Tuning a minibinder against a Prochlorococcus DUF1543 protein

The target was a DUF1543 domain-containing protein from the cyanobacterium Prochlorococcus, or possibly one domain of it. Its site comprised an exposed strand, neighboring strands and the surrounding loops. Structures were modelled throughout, and every effect on binding described here was computed rather than measured.

Target sequence: MNLYLVVLGGKIKGGHIEMHDIRWVIGKNIESTIPKLKSEWIGNSLGLHIDSYKLIQFVDGYRIKLINRDKSKESYANKLWFINLGGYKTDEMLEQHHIEIVVATSAQEAKKKARSRWSQPIKQIHKDDHASIIHFQEYTVFLETDPQSRDDGMTPDWSGYWLIN

Starting binder, 88 residues: DALFEYLSKFFLDSAGAEVVKVKNVKKIPLEDGKSVYFASVFIKHKGNLQKISAAVLAKNGKFERIIQLYRMYGFESEEDIKEKIDEN

Predicted structure:
């Protein structure tokens, strides 16, 4: 079982622009996640598409493992965090987003790590969104120290326009 | 307030969703009497509580249209979302 980060796009009825979902989802492969993505989409099913996805394997020198929830006995000091830093450029009307996945012990530490990695010329940071996952359905996210200290970064495994309606 | 009413009508009309709370409102002024309002919109849709991030264009004190929507979904439990609603 694999942990995926998926970006969906589609229209919401009566909207003037596209709505996007940022999703954590579990599946054997990316194709196996599509039924759940479709069932949980809030907008119009016609035109629903995947913009990008990434298999989450190595983060901050940890290997990401999904283990059975009933084998997990204690909370972990380190957690997997999703951080979304929002800002804008003075000559643009749309919010800019910088997304990071980090390992940290707290939301504050996770946000600090994510901000240190944002090198884009953003005029003002006005919003920090964050989420952490310890448990996901019947699985626990387990962080195993990677002897090679790998970090995959945030480059998608695929990006494009994958119609899944 | 006016933003809450605007967003409530939009989500009801577009998805049959109830707006429960609007938080973290940030107004970014632009030229010619325009502004963009960024907000966290907490909605209830088919009994499920969720958070949607919105950007709304306003001109001369009136909300004109939504220009950006995104949702983080599958990350948080309902309890986690309730905590964010209750935060100051």
């Amino acid at each position: 079982m694999n942990l995926y980060l998926v970006v969906l796009g589609g229209k919401i009825k009566g909207g003037h622009i596209e709505m996007h979902d940022i999703r954590w989802v579990i599946g054997k492969n990316i194709e196996s996640t599509i039924p759940k993505l479709k069932s949980e989409w809030i907008g119009n099913s016609l035109g629903l598409h995947i913009d990008s996805y990434k298999l989450i394997q190595f983060v901050d020198g940890y290997r990401i493992k999904l283990i059975n929830r009933d084998k997990s006995k204690e909370s972990y000091a380190n957690k997997l965090w999703f951080i979304n830093l929002g800002g804008y450029k003075t000559d643009e009307m749309l919010e800019q987003h910088h997304i990071e996945i980090v390992v940290a012990t707290s939301a504050q530490e996770a946000k600090k790590k994510a901000r240190s990695r944002w090198s884009q010329p953003i005029k003002q940071i006005h919003k920090d969104d964050h989420a952490s996952i310890i448990h996901f359905q019947e699985y626990t996210v387990f962080l195993e120290t990677d002897p090679q200290s790998r970090d995959d970064g945030m480059t998608p495994d695929w990006s494009g326009y994958w119609l899944i309606n | 307030d006016a933003l809450f009413e605007y967003l409530s009508k939009f989500f009801l009309d577009s998805a049959g969703a109830e707006v429960v709370k609007v938080k973290n409102v940030k107004k970014i002024p632009l030229e010619d009497g325009k502004s963009v309002y960024f907000a966290s919109v907490f909605i209830k849709h088919k009994g499920n509580l969720q958070k949607i991030s919105a950007a709304v264009l306003a001109k001369n004190g009136k909300f004109e249209r939504i220009i950006q929507l995104y949702r983080m979904y599958g990350f948080e439990s309902e309890e986690d979302i309730k905590e964010k609603i209750d935060e100051n």

In the starting model, the binder's fifth strand paired with the target's backbone at His20 and Ile22. The following binder loop lay near the target's Trp24 and Phe82, while the binder's first helix rested on the target's Ile12. Each step applied swaps to the binder and was compared with the working design, the best version so far.

The first step, Met72→Phe in the loop after the fifth strand, was predicted to be beneficial. Methionine had touched the target's Phe82 and Asp129, whereas phenylalanine packed against Ile22, Phe82, Asn84 and His97. A flat, hydrophobic ring probably filled this patch better than a flexible chain. Phe72 entered the working design.

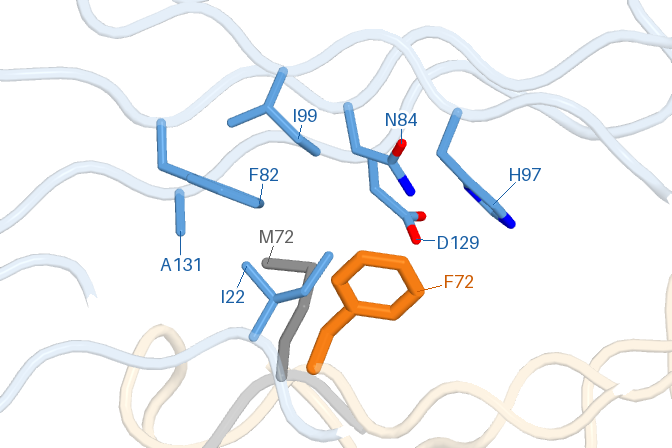
Met72→Phe beside the target's Ile22, Phe82, Asn84 and His97, with the old side chain gray, the new one orange and target residues blue. The close-ups each come from a single predicted structure, whose polar contacts are dashed; only those that persist from model to model count as bonds in the text.

With Phe10→Leu, Ile52→Thr and Leu69→Trp, computed binding went down sharply. In the first helix, Leu10 traded the target's Ile12, Gly14 and Gly15 for Ile17. In the strands, Thr52 lost the target's Met19, and Trp69 reached Ile12 but lost its backbone hydrogen bonding to His20. Disturbed strand pairing was a plausible cause, though no swap was isolated.

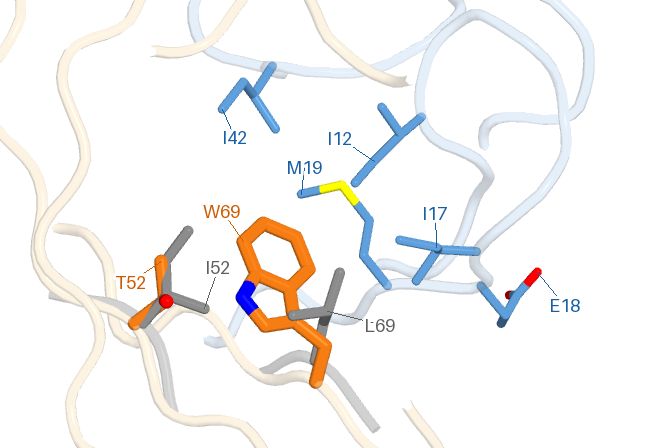
Leu69→Trp and Ile52→Thr near the target's Ile12, Ile17 and Met19.

Phe72→Ile with Lys84→Gln scored far below the working design. Isoleucine kept most of the ring's partners but no longer reached the target's His97. In the binder's second helix, neutral glutamine gave up lysine's salt bridge to the target's Asp129. Either loss could have mattered.

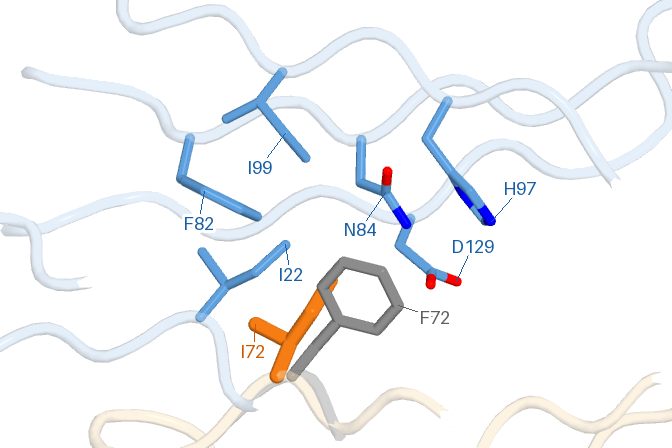
Phe72→Ile with the target's Ile22, Phe82, Asn84 and His97.

On its own, Phe72→His was predicted to be very harmful. The model could no longer place the binder confidently, leaving no new contacts to read. Histidine is aromatic but smaller and more polar, which suggested that the patch around the target's Ile22 and Phe82 needed hydrophobic bulk as well as flatness.

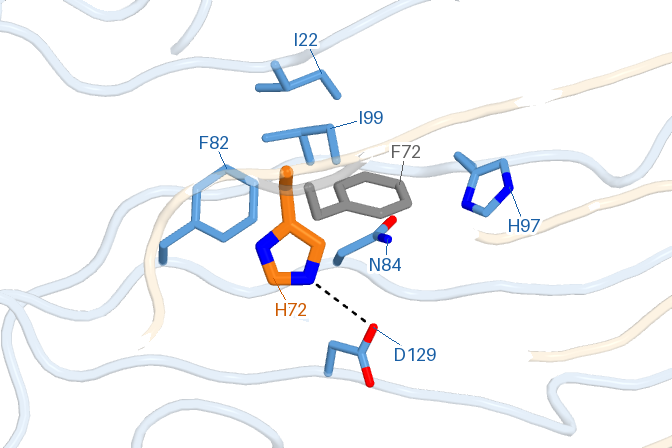
Phe72→His near the target's Ile22, Phe82 and His97.

A design carrying Ser14→Ala and Gln68→Ile was predicted to bind much worse. Ala14, in the first helix, still touched the target's Ile12 and Lys13. On the fifth strand, Ile68 lay against the target's Leu94 and Glu95 but could not reproduce glutamine's hydrogen bond to the Glu95 backbone. That bond may have mattered, although binder residues Ile52 and Phe75 also lost packing.

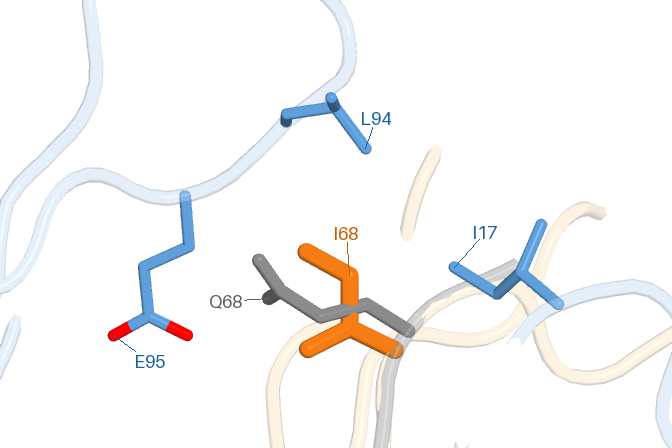
Gln68→Ile beside the target's Leu94 and Glu95.

Computed binding went down with Ser14→Met, Phe75→Trp and Glu76→Asn. The loop residue Phe75 had nestled among the target's Leu5, Ile22, Arg23, Trp24 and Phe82, but tryptophan touched only Ala131, perhaps being too large to fit. Met14 also lost the target's Lys13, and Asn76 made no lasting contact, so the cause remained uncertain.

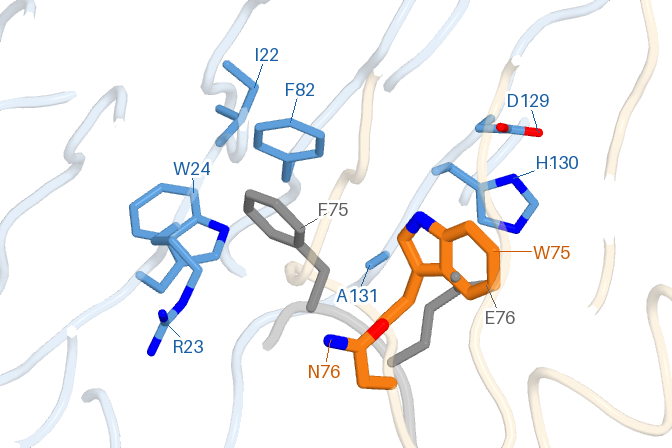
Phe75→Trp and Glu76→Asn near the target's Trp24, Phe82 and Ala131.

Asn24→Gln with Ser53→Asn was predicted to be neutral. Loop position 24 had no consistent partner before or after, and Ser53, on the fourth strand, had only grazed the target's Glu95 and His97, which asparagine did not engage. These polar exchanges apparently had little at stake, and neither was kept.

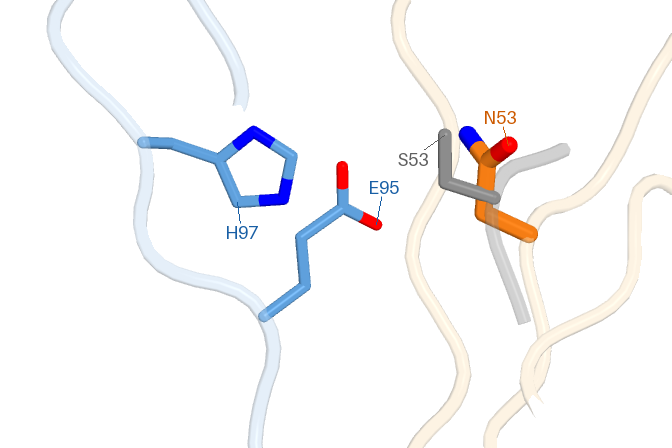
Ser53→Asn near the target's Glu95 and His97.

The single swap Arg71→Leu, on the fifth strand, was predicted to be strongly deleterious. Arginine had formed a salt bridge with the target's Asp21, hydrogen-bonded to the Glu40 backbone and packed against Met19 and Ile42, while its own backbone paired with His20 and Ile22. With leucine, no reliable binding mode emerged. A short, uncharged side chain probably could not replace those polar links.

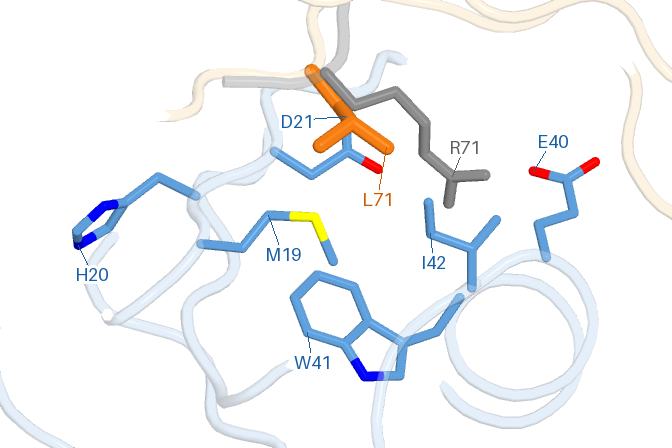
Arg71→Leu with the target's Met19, Asp21, Glu40 and Ile42.

Val36→Tyr with Arg65→Asp scored above the working design. On the third strand, tyrosine rested on the target's Met93, as valine had. On the fifth, aspartate preserved arginine's packing against the target's His16 and added a hydrogen bond to it. A carboxylate suits a histidine donor, but the larger ring at 36 might also have helped. Both swaps were carried forward.

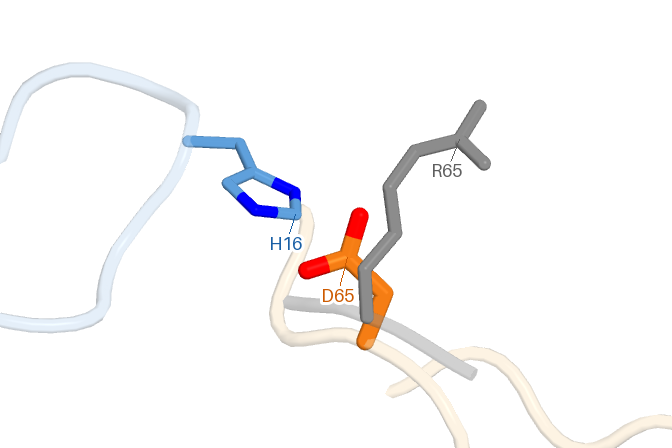
Arg65→Asp beside the target's His16.

Next came Gln68→Arg, Arg71→Lys and Glu76→Gly, and computed binding went down steeply. Lys71 retained the strand pairing and the salt bridge to the target's Asp21 but lost Glu40 and Ile42. Arg68 lost the hydrogen bond to the target's Glu95, and Gly76 lost a faint contact with Ala131. Positive charge alone may have been insufficient at 71, though the other swaps clouded that inference.

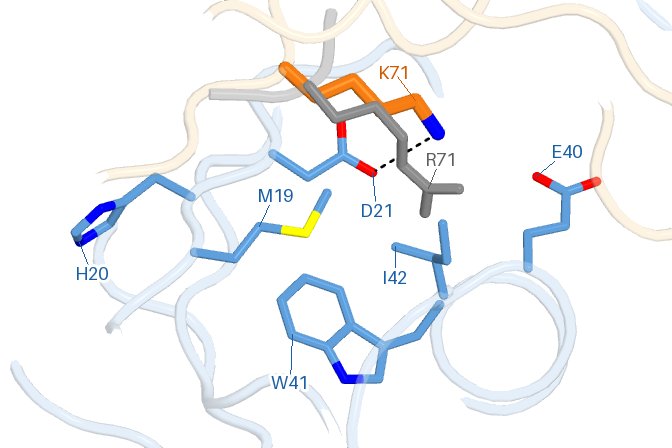
Arg71→Lys with the target's Asp21, Glu40 and Ile42.

Glu76→Met alone was predicted to be harmless but no improvement. Methionine packed against the target's Ala131, which glutamate had merely brushed. This small hydrophobic contact apparently added little, and the working design kept glutamate.

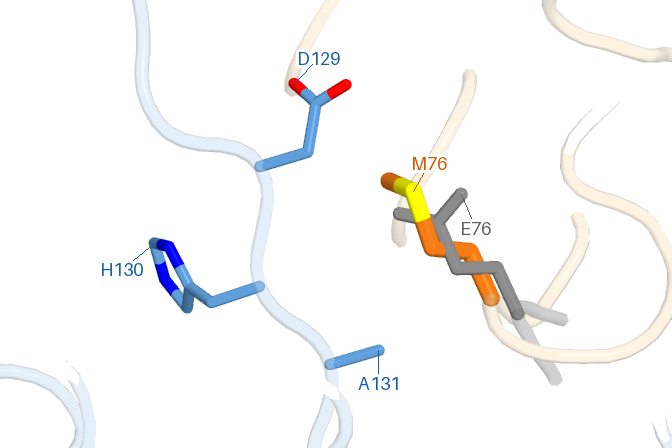
Glu76→Met near the target's Asp129, His130 and Ala131.

Together, Asp65→Glu, Arg71→Glu and Tyr73→Phe scored far below the working design. The binder's placement became uncertain. Glu71 would have set a negative charge against the target's Asp21, a likely source of repulsion. However, the swaps also lengthened the side chain facing the target's His16 and removed the hydroxyl from a loop residue lying on Arg23 and Glu40.

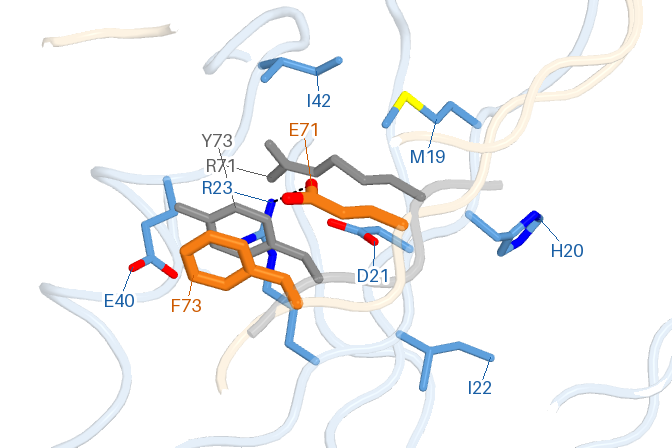
Arg71→Glu and Tyr73→Phe near the target's Asp21, Arg23 and Glu40.

Phe10→Tyr with Ile66→Met was predicted to be highly deleterious. Phe10 had fitted against the target's Ile12, Gly14 and Gly15, while Ile66, on the fifth strand, had scarcely reached Ile17. An added hydroxyl might have crowded the glycine-rich loop, but without a dependable model of the complex, the contacts could not explain the result.

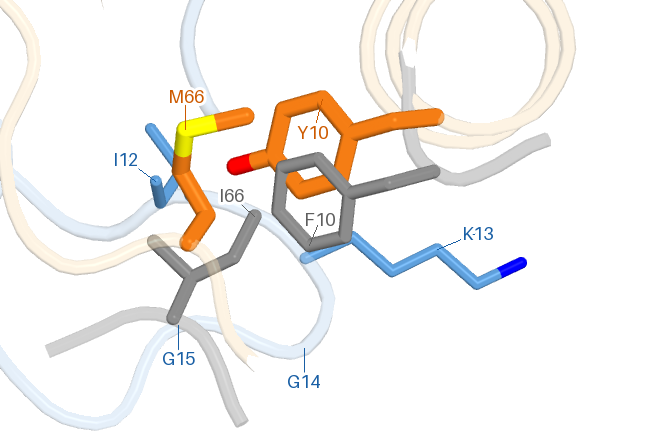
Phe10→Tyr and Ile66→Met, with the target's Ile12, Lys13, Gly14 and Gly15.

After Asp65→Gln, Tyr73→Lys and Glu87→Trp, the design was predicted to bind far worse. It had no trustworthy docked position. Gln65 removed the charge beside the target's His16, and Lys73 would have replaced a ring with a positive charge near the target's Arg23. Glu87, at the binder's tail, had lacked a regular partner. The effects could not be separated.

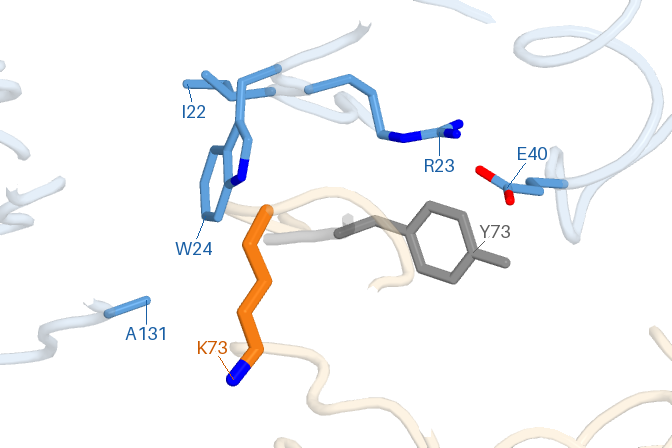
Tyr73→Lys near the target's Ile22, Arg23 and Glu40.

Gln50→Phe, Ile52→Phe and Glu76→Pro sent computed binding far down. Again the binder could not be positioned with confidence. On the fourth strand, Gln50 had skimmed the target's Ile42 and Ile52 had packed against Met19. Bulky rings there might have caused crowding, or proline might have distorted the binder's loop.

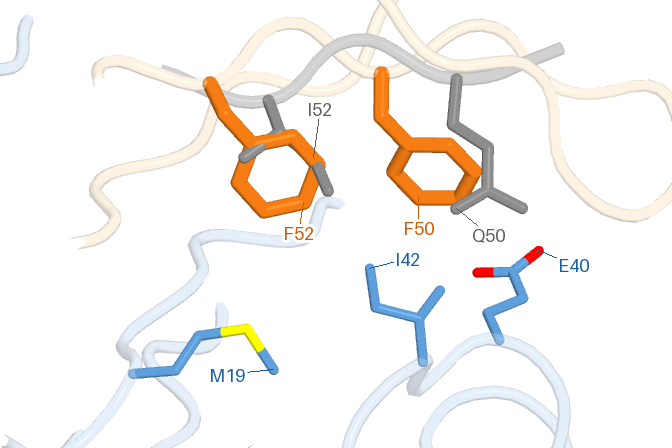
Ile52→Phe and Gln50→Phe near the target's Met19, Glu40 and Ile42.

The combination of Asp65→Glu, Gln68→Ala and Phe72→Ser was predicted to be severely harmful. No credible complex resulted. Serine could hardly cover the patch at the target's Ile22 and Phe82, consistent with earlier swaps at 72. Ala68 also could not hydrogen-bond as glutamine had to the target's Glu95, and Glu65 altered the reach toward His16.

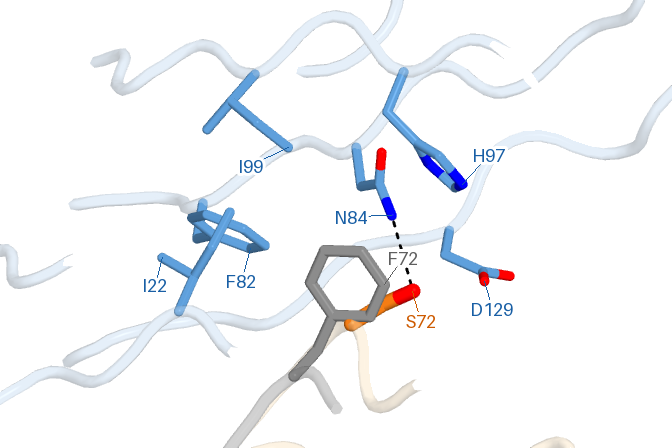
Phe72→Ser with the target's Ile22, Phe82, Asn84 and His97.

Computed binding went up with Ile28→Glu, Phe75→Tyr and Glu76→Leu. On the second strand, Glu28 left the target's Tyr88 to form a salt bridge with Lys123 and pack against Ile125. Tyr75 kept the target's Trp24, exchanged Phe82 for Ile133 and Phe136, and hydrogen-bonded to the Ser132 backbone. Leu76 rested on Ala131. The new polar links plausibly helped, though none was isolated, and all three swaps joined the working design.

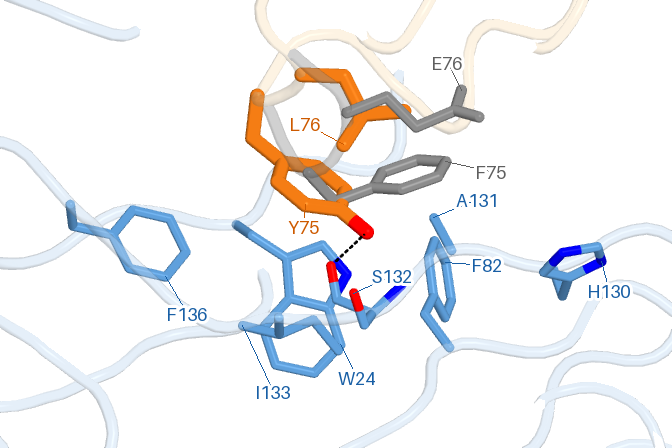
Phe75→Tyr and Glu76→Leu with the target's Trp24, Ala131, Ser132, Ile133 and Phe136.

Glu28→Asp scored far below the new working design. Aspartate lost the target's Lys123 and Ile125 and only grazed Tyr88. Farther away, the binder's Tyr75 lost the target's Trp24, Ser132 and Ile133. Since the charge was unchanged, glutamate's extra methylene probably supplied the necessary reach.

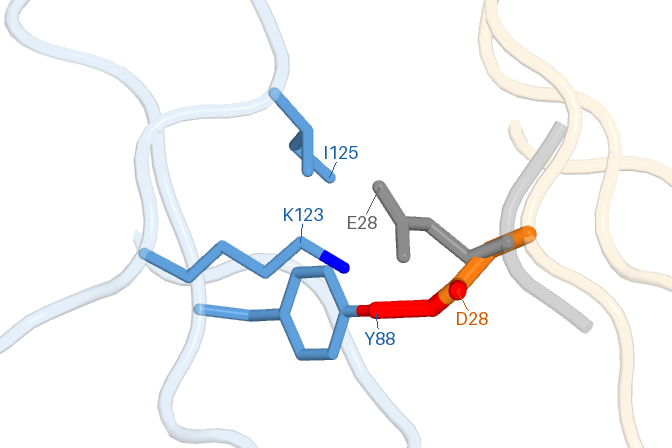
Glu28→Asp near the target's Tyr88, Lys123 and Ile125.

The best design overall carried Ile28→Glu, Val36→Tyr, Arg65→Asp, Met72→Phe, Phe75→Tyr and Glu76→Leu. It was predicted to bind far better than the starting binder, with a confidently modelled interface.

Final binder: DALFEYLSKFFLDSAGAEVVKVKNVKKEPLEDGKSYYFASVFIKHKGNLQKISAAVLAKNGKFEDIIQLYRFYGYLSEEDIKEKIDEN

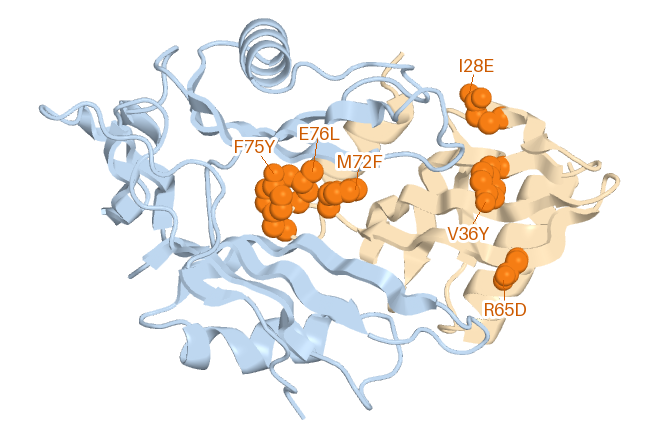
The whole final complex, with the target pale blue, the binder pale orange and side chains that differ from the start as orange spheres.

For this target, the predictions favored a binder strand paired with the target's His20 and Ile22. Single swaps gave the firmest guidance on side chains: arginine at binder position 71 for the target's Asp21 and Glu40 backbone, phenylalanine at 72 for the patch around Ile22, Phe82 and His97, and glutamate at 28, long enough to reach Lys123.

Combined swaps gave softer support for tyrosine at binder position 75 near the target's Trp24 and Ser132, aspartate at 65 beside His16, tyrosine at 36 over Met93, and glutamine at 68 for the Glu95 backbone. The best model also retained the binder's Phe10 and Leu69 against the target's Ile12, and its Tyr73 and Lys84 at Asp129. Positions 24, 53 and 76 tolerated some change.

The predictions argued against losing arginine at 71, putting a smaller or more polar residue at 72, or shortening the acid at 28. Less conclusively, they disfavored tryptophan at 69 or 75 and any swap that sacrificed the hydrogen bond from 68.